A nanobody against a restriction endonuclease subunit

Our starting design is a 125-residue nanobody, and it has no dependable modelled position on its target, restriction endonuclease subunit R from Bacteroidota, or possibly one domain of it. Every structure and outcome here comes from computation, not from measurement at the bench.

Here is the target: MLQPLNLPPYPFKITDENGQLFLFDEIRKKEVVLTPEEWVRQHFVQYLIREKNYPRSLIRLEGGLRLHGRARRSDIVVFNNLGEKVLLVECKAPSVKINQSVFDQIARYNMVHRIALLAVTNGLQHYYCRIDHHNESFDFIEALPDYQ

And here is the starting nanobody: QVQLVESGGGVVQPGRSLRLSCAASGSTFSNLYMGWYRQAPGKQRELVASISSSGSSTNYADSVKGRFTISRDNSKNTMYLQMNSLKPEDTAVYYCYALDLVFVSGTLWLYNVYWGQGTQVTVSS

Predicted starting complex, target first:
Amino acid sequence: MLQPLNLPPYPFKITDENGQLFLFDEIRKKEVVLTPEEWVRQHFVQYLIREKNYPRSLIRLEGGLRLHGRARRSDIVVFNNLGEKVLLVECKAPSVKINQSVFDQIARYNMVHRIALLAVTNGLQHYYCRIDHHNESFDFIEALPDYQ
Amino acid sequence: QVQLVESGGGVVQPGRSLRLSCAASGSTFSNLYMGWYRQAPGKQRELVASISSSGSSTNYADSVKGRFTISRDNSKNTMYLQMNSLKPEDTAVYYCYALDLVFVSGTLWLYNVYWGQGTQVTVSS
């Protein structure tokens, strides 16, 4: 569970209750069960805040996106000050392999959302793109832009 | 600062066993969450096994479950990986890691991450 990622180490409040680990989620303001995917999600939230200057107040977790009437849970959604969604992050456990083909599928699946930036991460590899919803295309980018 | 030194790697035939050791120095060993990663040529590194600071909680990759056992001896500041029934696909450089954890008012805080330099394990006929 606690394993190093390809992200800076960050301080977390972790509680051990009879061998089960819980992490205090500062965005949702509650204890969450610490799973491999949650470990990735919590690190990426801190990466956005501390390294990329995303305001904590604009980040949402477990805020589902709806597609064709079906609820779809997004891992991380970031808004701008106008209430528009500007970044979608899909987090996977470190054991889940992500390659260009898997990333392309996720990017196409998310094109119906009016969100310009997509990130997909398993904590060890990170993929980013800009989505052009008008032309139904996307461009791979090497780094996530800082919050503007 | 924590320094980690792996040992016990080598060349063995399929079906045989090896025991890796990771000796830690420079910090209180009982605070360290530790584990093993491995990286085969041309592949991404993957978690093999992890162990809590007390040794009470362990985790294994599915590919090694039932064959590998992680353990620790806090009196010797050493973590071990017993690798039984070795297969060619276990061939990799094995790295130990440590997460230095600090308790503050009963809450556990991740402090830092340390890596060993790696030890080669080769399983071939």

We number each chain sequentially, without an antibody numbering scheme. Mutations are always in the binder, and each candidate is compared with the parent sequence, the best design up to that point.

1. We begin in CDR3 with W109L, and predicted affinity is greatly improved. With tryptophan there was no settled pose to inspect, and the leucine only grazes the target's P11. So slight a contact hardly explains the gain; perhaps the bulky indole was keeping the loop from settling. This candidate becomes the parent sequence.

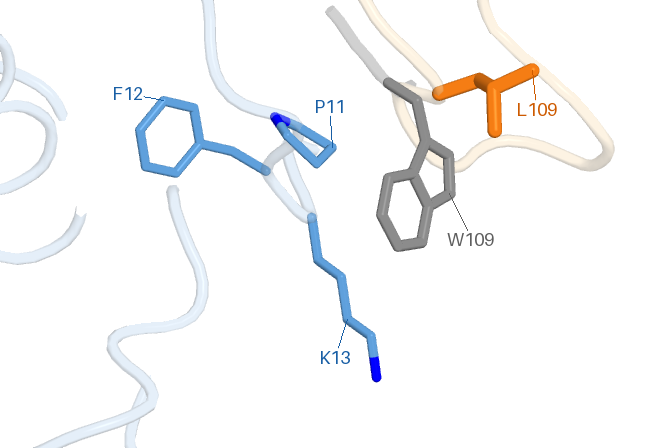
W109L beside target P11, F12 and K13, with the old side chain in gray, the new one in orange and target residues in blue. Each close-up shows one of several predicted models, with close polar atoms joined by dashes; only those that persist from model to model count as bonds in the text.

2. With L99I, L108E and L110M in place, all in CDR3, the binder plausibly binds better, by prediction. I99 lies against the target's L2, Q3 and P4, just as leucine did. Position 108 trades a glancing touch on target F12 and I14 for contact with K13, whose positive charge could suit glutamate. And where L110 had no consistent partner, the flexible methionine lies along target P9, Y10 and P11. That added nonpolar contact is an attractive explanation, but we cannot separate the mutations. All three are carried forward.

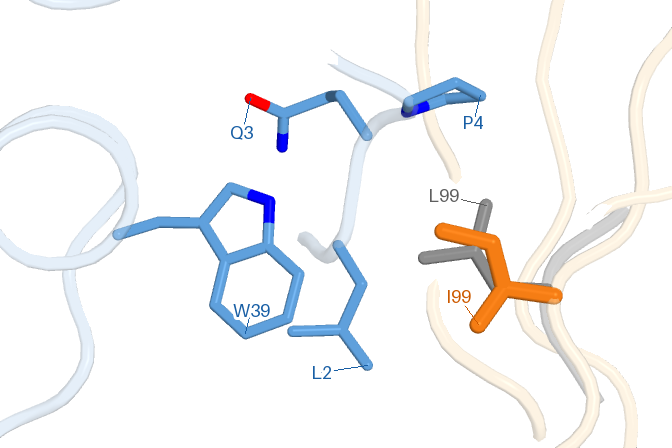
L99I with target L2, Q3, P4 and W39.

3. Next come I51F in CDR2, and Y97G and Y111L in CDR3. Predicted binding heads steeply downward. Binder Y97 had hydrogen-bonded to the backbone of target L2 and rested on Q3 and P4; glycine keeps no regular contact. Binder Y111 had nestled against target P9, W39 and H43, hydrogen-bonding to the histidine. The nanobody now sits differently, with L111 against target F12, I14 and W39 and bonded backbone to backbone with F12. Position 51 merely goes from brushing target M1 to brushing Q3 and P4. Losing the tyrosines probably removes anchors, though the blame is shared. We keep the parent sequence.

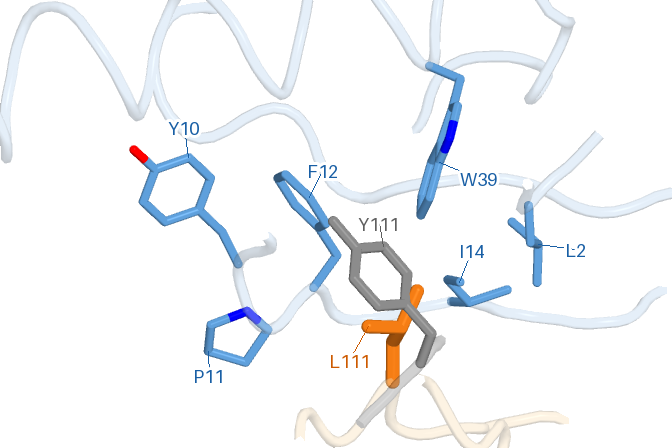
Y111L, with the old binder laid onto the new pose, near target F12, I14 and W39.

4. If we make Y111F alone, the binder is expected to bind far worse. Phenylalanine keeps the ring that met target P9, W39 and H43, and lacks only the hydroxyl, yet the complex no longer has a reliable pose. We can infer that the hydrogen bond to H43 helps fix the loop in place, and that a ring alone is not enough. Tyrosine stays.

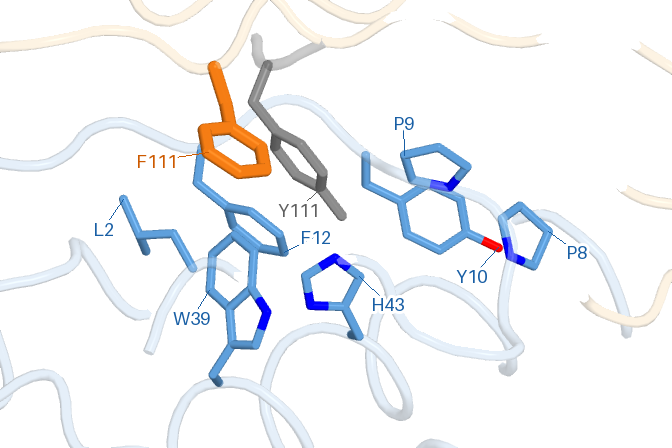
Y111F among target residues including P9, W39 and H43.

5. For F103P, in CDR3, the prediction is an improvement. Neither residue makes lasting contact with the target, so the interface offers no explanation. Proline restricts the backbone and might favor a useful loop shape, but that is conjecture. The mutation joins the parent sequence.

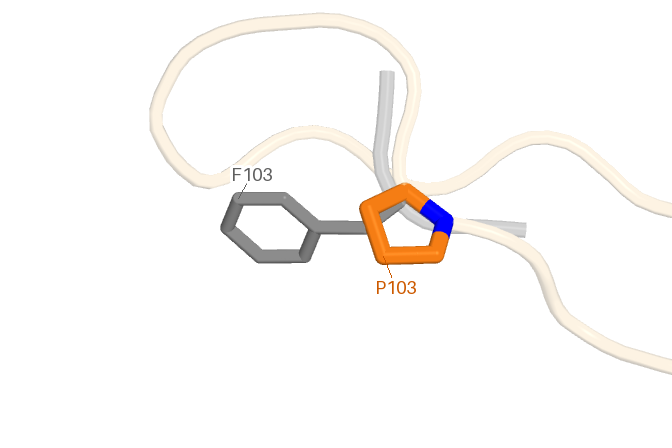
F103P, with no target residue near enough to be drawn.

6. With D100L and V102Y, in the same stretch, predicted affinity is improved. Neither position engages the target consistently, before or after. Removing a charge and adding an aromatic ring may change how the loop supports itself, but the contacts tell us neither why the pair helps nor which one matters. Both are carried forward.

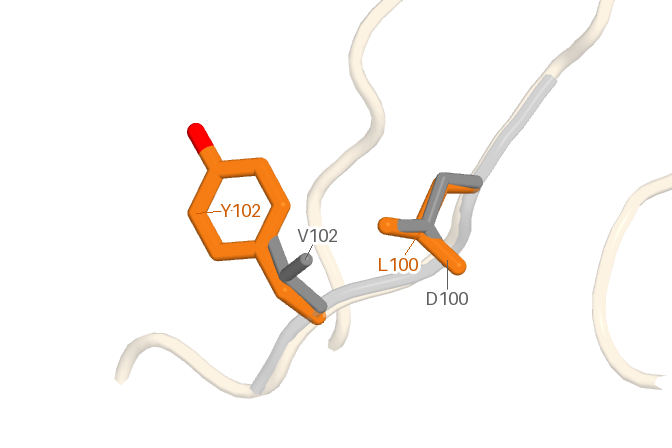
D100L and V102Y, with no target residue in drawing range.

7. Put E108Y, L109I and M110L in place, and the modelled binder plausibly binds worse. In the parent sequence, E108 lies against target P11, F12 and K13, L109 makes a backbone hydrogen bond with F12 and touches I14, and M110 covers P9 through P11. Now the loop slips along the target. The F12 bond passes to L110, which also meets target W39, while I109 moves to P11 and Y108 bonds to the backbone of I14. The rest of the binder shifts too: its Y33 and Y37 gain hydrogen bonds to the target's N-terminus but lose contact with target L21 and L124, respectively, and its L47 leaves target P94. The new bonds apparently do not repay the lost packing, and we keep none of these mutations.

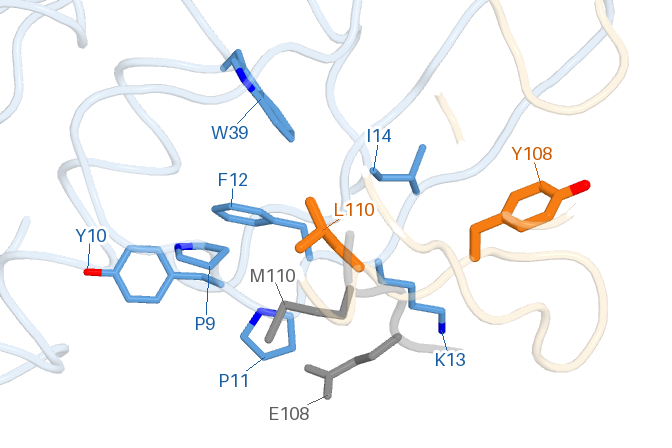
M110L and E108Y along target P9 through I14, with W39.

8. For L109T, predicted binding shows no real movement in either direction. Threonine preserves both the backbone bond to target F12 and the contact with I14, although the neighboring binder residue E108 comes away from target F12 and K13. A main-chain bond needs no particular side chain, which may explain the tolerance, provided the residue fits, as tryptophan seemingly did not. The parent sequence keeps leucine.

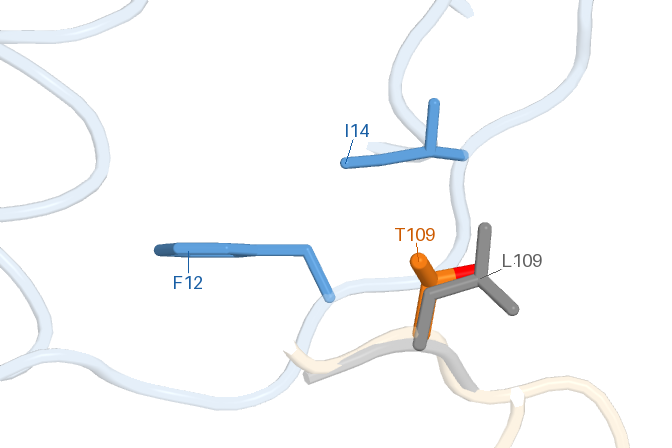
L109T next to target F12 and I14.

9. If we make I99W, the binder is predicted to bind far worse. Isoleucine fits against target L2, Q3 and P4, whereas tryptophan reaches only L2, and the nanobody adopts a different pose. The likely reading is that the indole is too large for the space beside the target's N-terminal segment. Isoleucine stays.

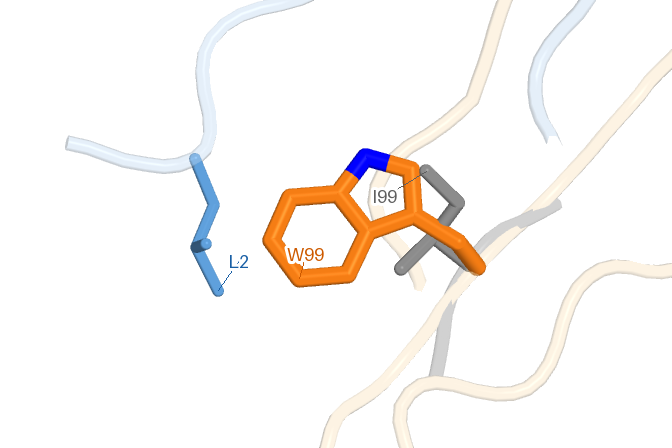
I99W near target L2, with the old binder laid onto the new pose.

10. Taken together, L101V and E108L are a predicted setback. Binder L101 spans target L2 and I14, but the shorter valine only skims L2. L108 keeps target P11 and F12 and gives up K13. In CDR2, binder S50 also loses its hydrogen bond to target Q3, and S57 its contact with M1. Notice that E108 sat near the target's E26, a like charge, and removing that possible repulsion does not rescue the pair. Lost reach at 101 may be responsible, but neither mutation is isolated. We keep the parent sequence.

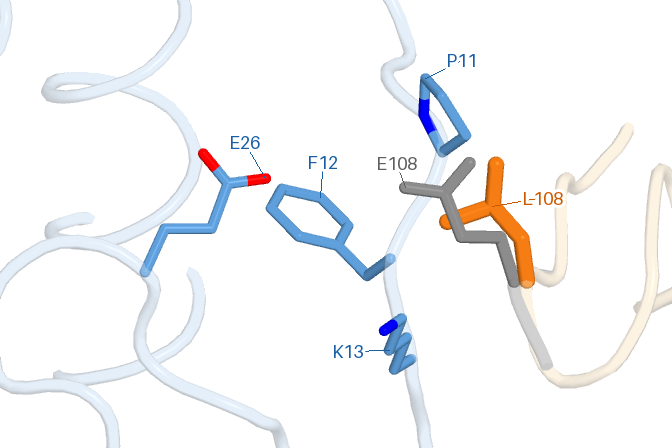
E108L with target P11, F12, K13 and E26.

11. With S57T, in CDR2, predicted affinity is essentially unaltered. Serine and threonine both rest against target M1, so the extra methyl group seems to be accommodated without adding anything useful. We stay with serine.

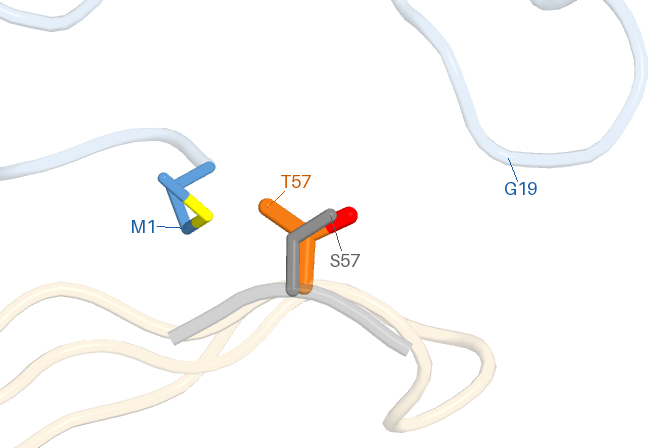
S57T with target M1 and G19.

12. With I99V, T107I and E108L in place, the binder plausibly binds far worse, as modelled. Valine holds target L2 and P4 but loses Q3. I107 settles against target K13, where threonine only brushed F12 and K13, and L108 keeps F12 and K13 but loses P11. Farther off, binder framework residue Q44 loses its hydrogen bond and packing with target Q125, and binder L47 leaves target S95. An underfilled site at 99 could loosen the wider interface, though the other mutations may contribute. None is carried forward.

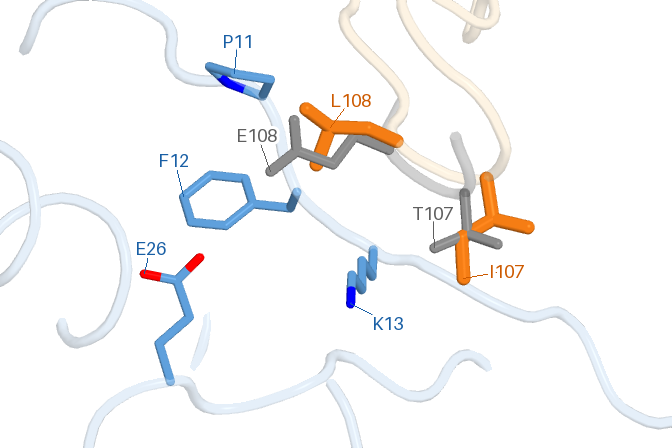
E108L and T107I near target P11, F12, K13 and E26.

13. For T58M in CDR2, together with I99W and M110W, the predicted direction is sharply downward. The pose changes, and W99 again touches only target L2. W110 meets target K13 instead of the P9 to P11 stretch, and M58 loses threonine's faint contact with target M1. Since I99W was very costly by itself, we learn little about its companions. The parent sequence stands.

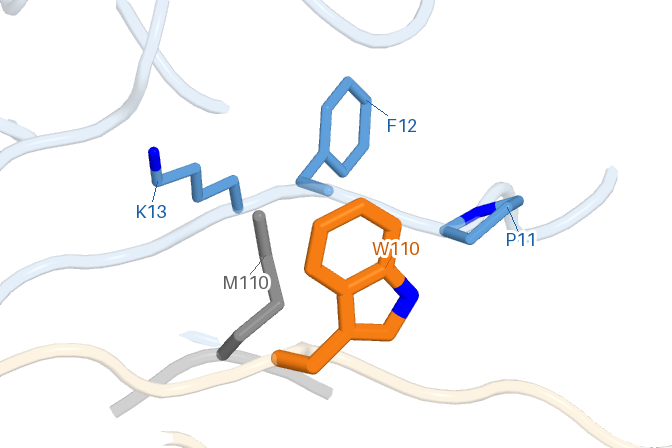
M110W near target P11, F12 and K13, with the old binder laid onto the new pose.

14. If we make Y97R, L101N and Y111K, the binder is expected to bind far worse. No trustworthy pose remains, so we can only say what was there before: Y97 against target L2 through P4, L101 between target L2 and I14, and Y111 against target P9, W39 and H43. Charged and polar replacements probably suit these largely nonpolar surfaces poorly, although losing Y111 might be enough alone. We keep none of them.

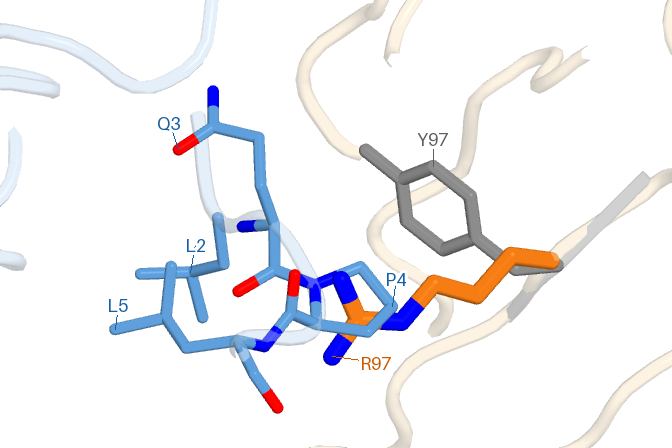
Y97R near target L2, Q3, P4 and L5, with the variant laid onto the earlier design's pose.

15. The combination of N59Y in CDR2, I99L and Y111M is a large predicted setback. Binder N59 had touched target M1 and hydrogen-bonded to S95; in a different pose, Y59 meets target L124 instead. L99 retains only target L2, and M111 lies against target P11, I14 and W39, with no bond to H43. Leucine at 99 reached L2, Q3 and P4 in an earlier design, so losing Y111 is the stronger suspect, though unproven here. The parent sequence is unchanged.

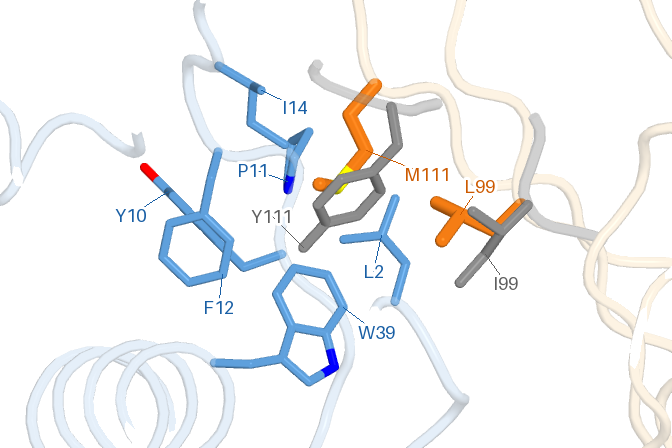
Y111M and I99L, with the old binder laid onto the new pose, near target L2, P11, I14 and W39.

The best design is therefore the sixth candidate, carrying L99I, D100L, V102Y, F103P, L108E, W109L and L110M. It has a confidently modelled interface and is predicted to bind far better than the start.

Its sequence is: QVQLVESGGGVVQPGRSLRLSCAASGSTFSNLYMGWYRQAPGKQRELVASISSSGSSTNYADSVKGRFTISRDNSKNTMYLQMNSLKPEDTAVYYCYAILLYPVSGTELMYNVYWGQGTQVTVSS

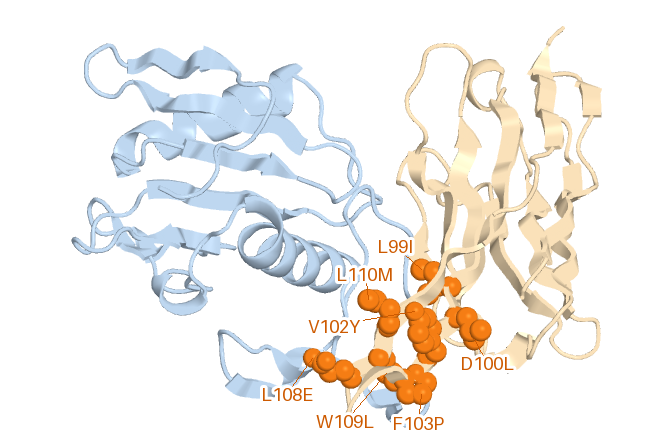
The whole final complex, with the target in pale blue, the binder in pale orange and side chains that differ from the start as orange spheres.

So what does this target want? The predictions favor a binder that holds its N-terminal residues, M1 through P4, while laying CDR3 along P9 through I14. The clearest requirement is tyrosine at binder position 111, with its ring against target P9 and W39 and its hydroxyl available to H43. Against target L2 through P4, the favored design has a medium-sized aliphatic residue at 99, preferably isoleucine. On evidence from combined mutations, it also keeps tyrosine at 97, leucine at 101, glutamate at 108 and methionine at 110. Position 109 supplies a backbone bond to target F12 and accepts leucine or threonine. L100, Y102 and P103 are favored without steady target contact.

Around that core, binder S50 and N59 hydrogen-bond to target Q3 and S95, and either serine or threonine serves at 57. Binder Y33, Y37, L47, V113 and W115 add packing, Q44 bonds to target Q125, and E46 forms a salt bridge with target K97, though none of these was varied. The predictions argue against tryptophan at 99 or 109, against replacing Y111 even with phenylalanine, and against combinations that shrink the nonpolar contact residues, make them polar or slide the loop out of register.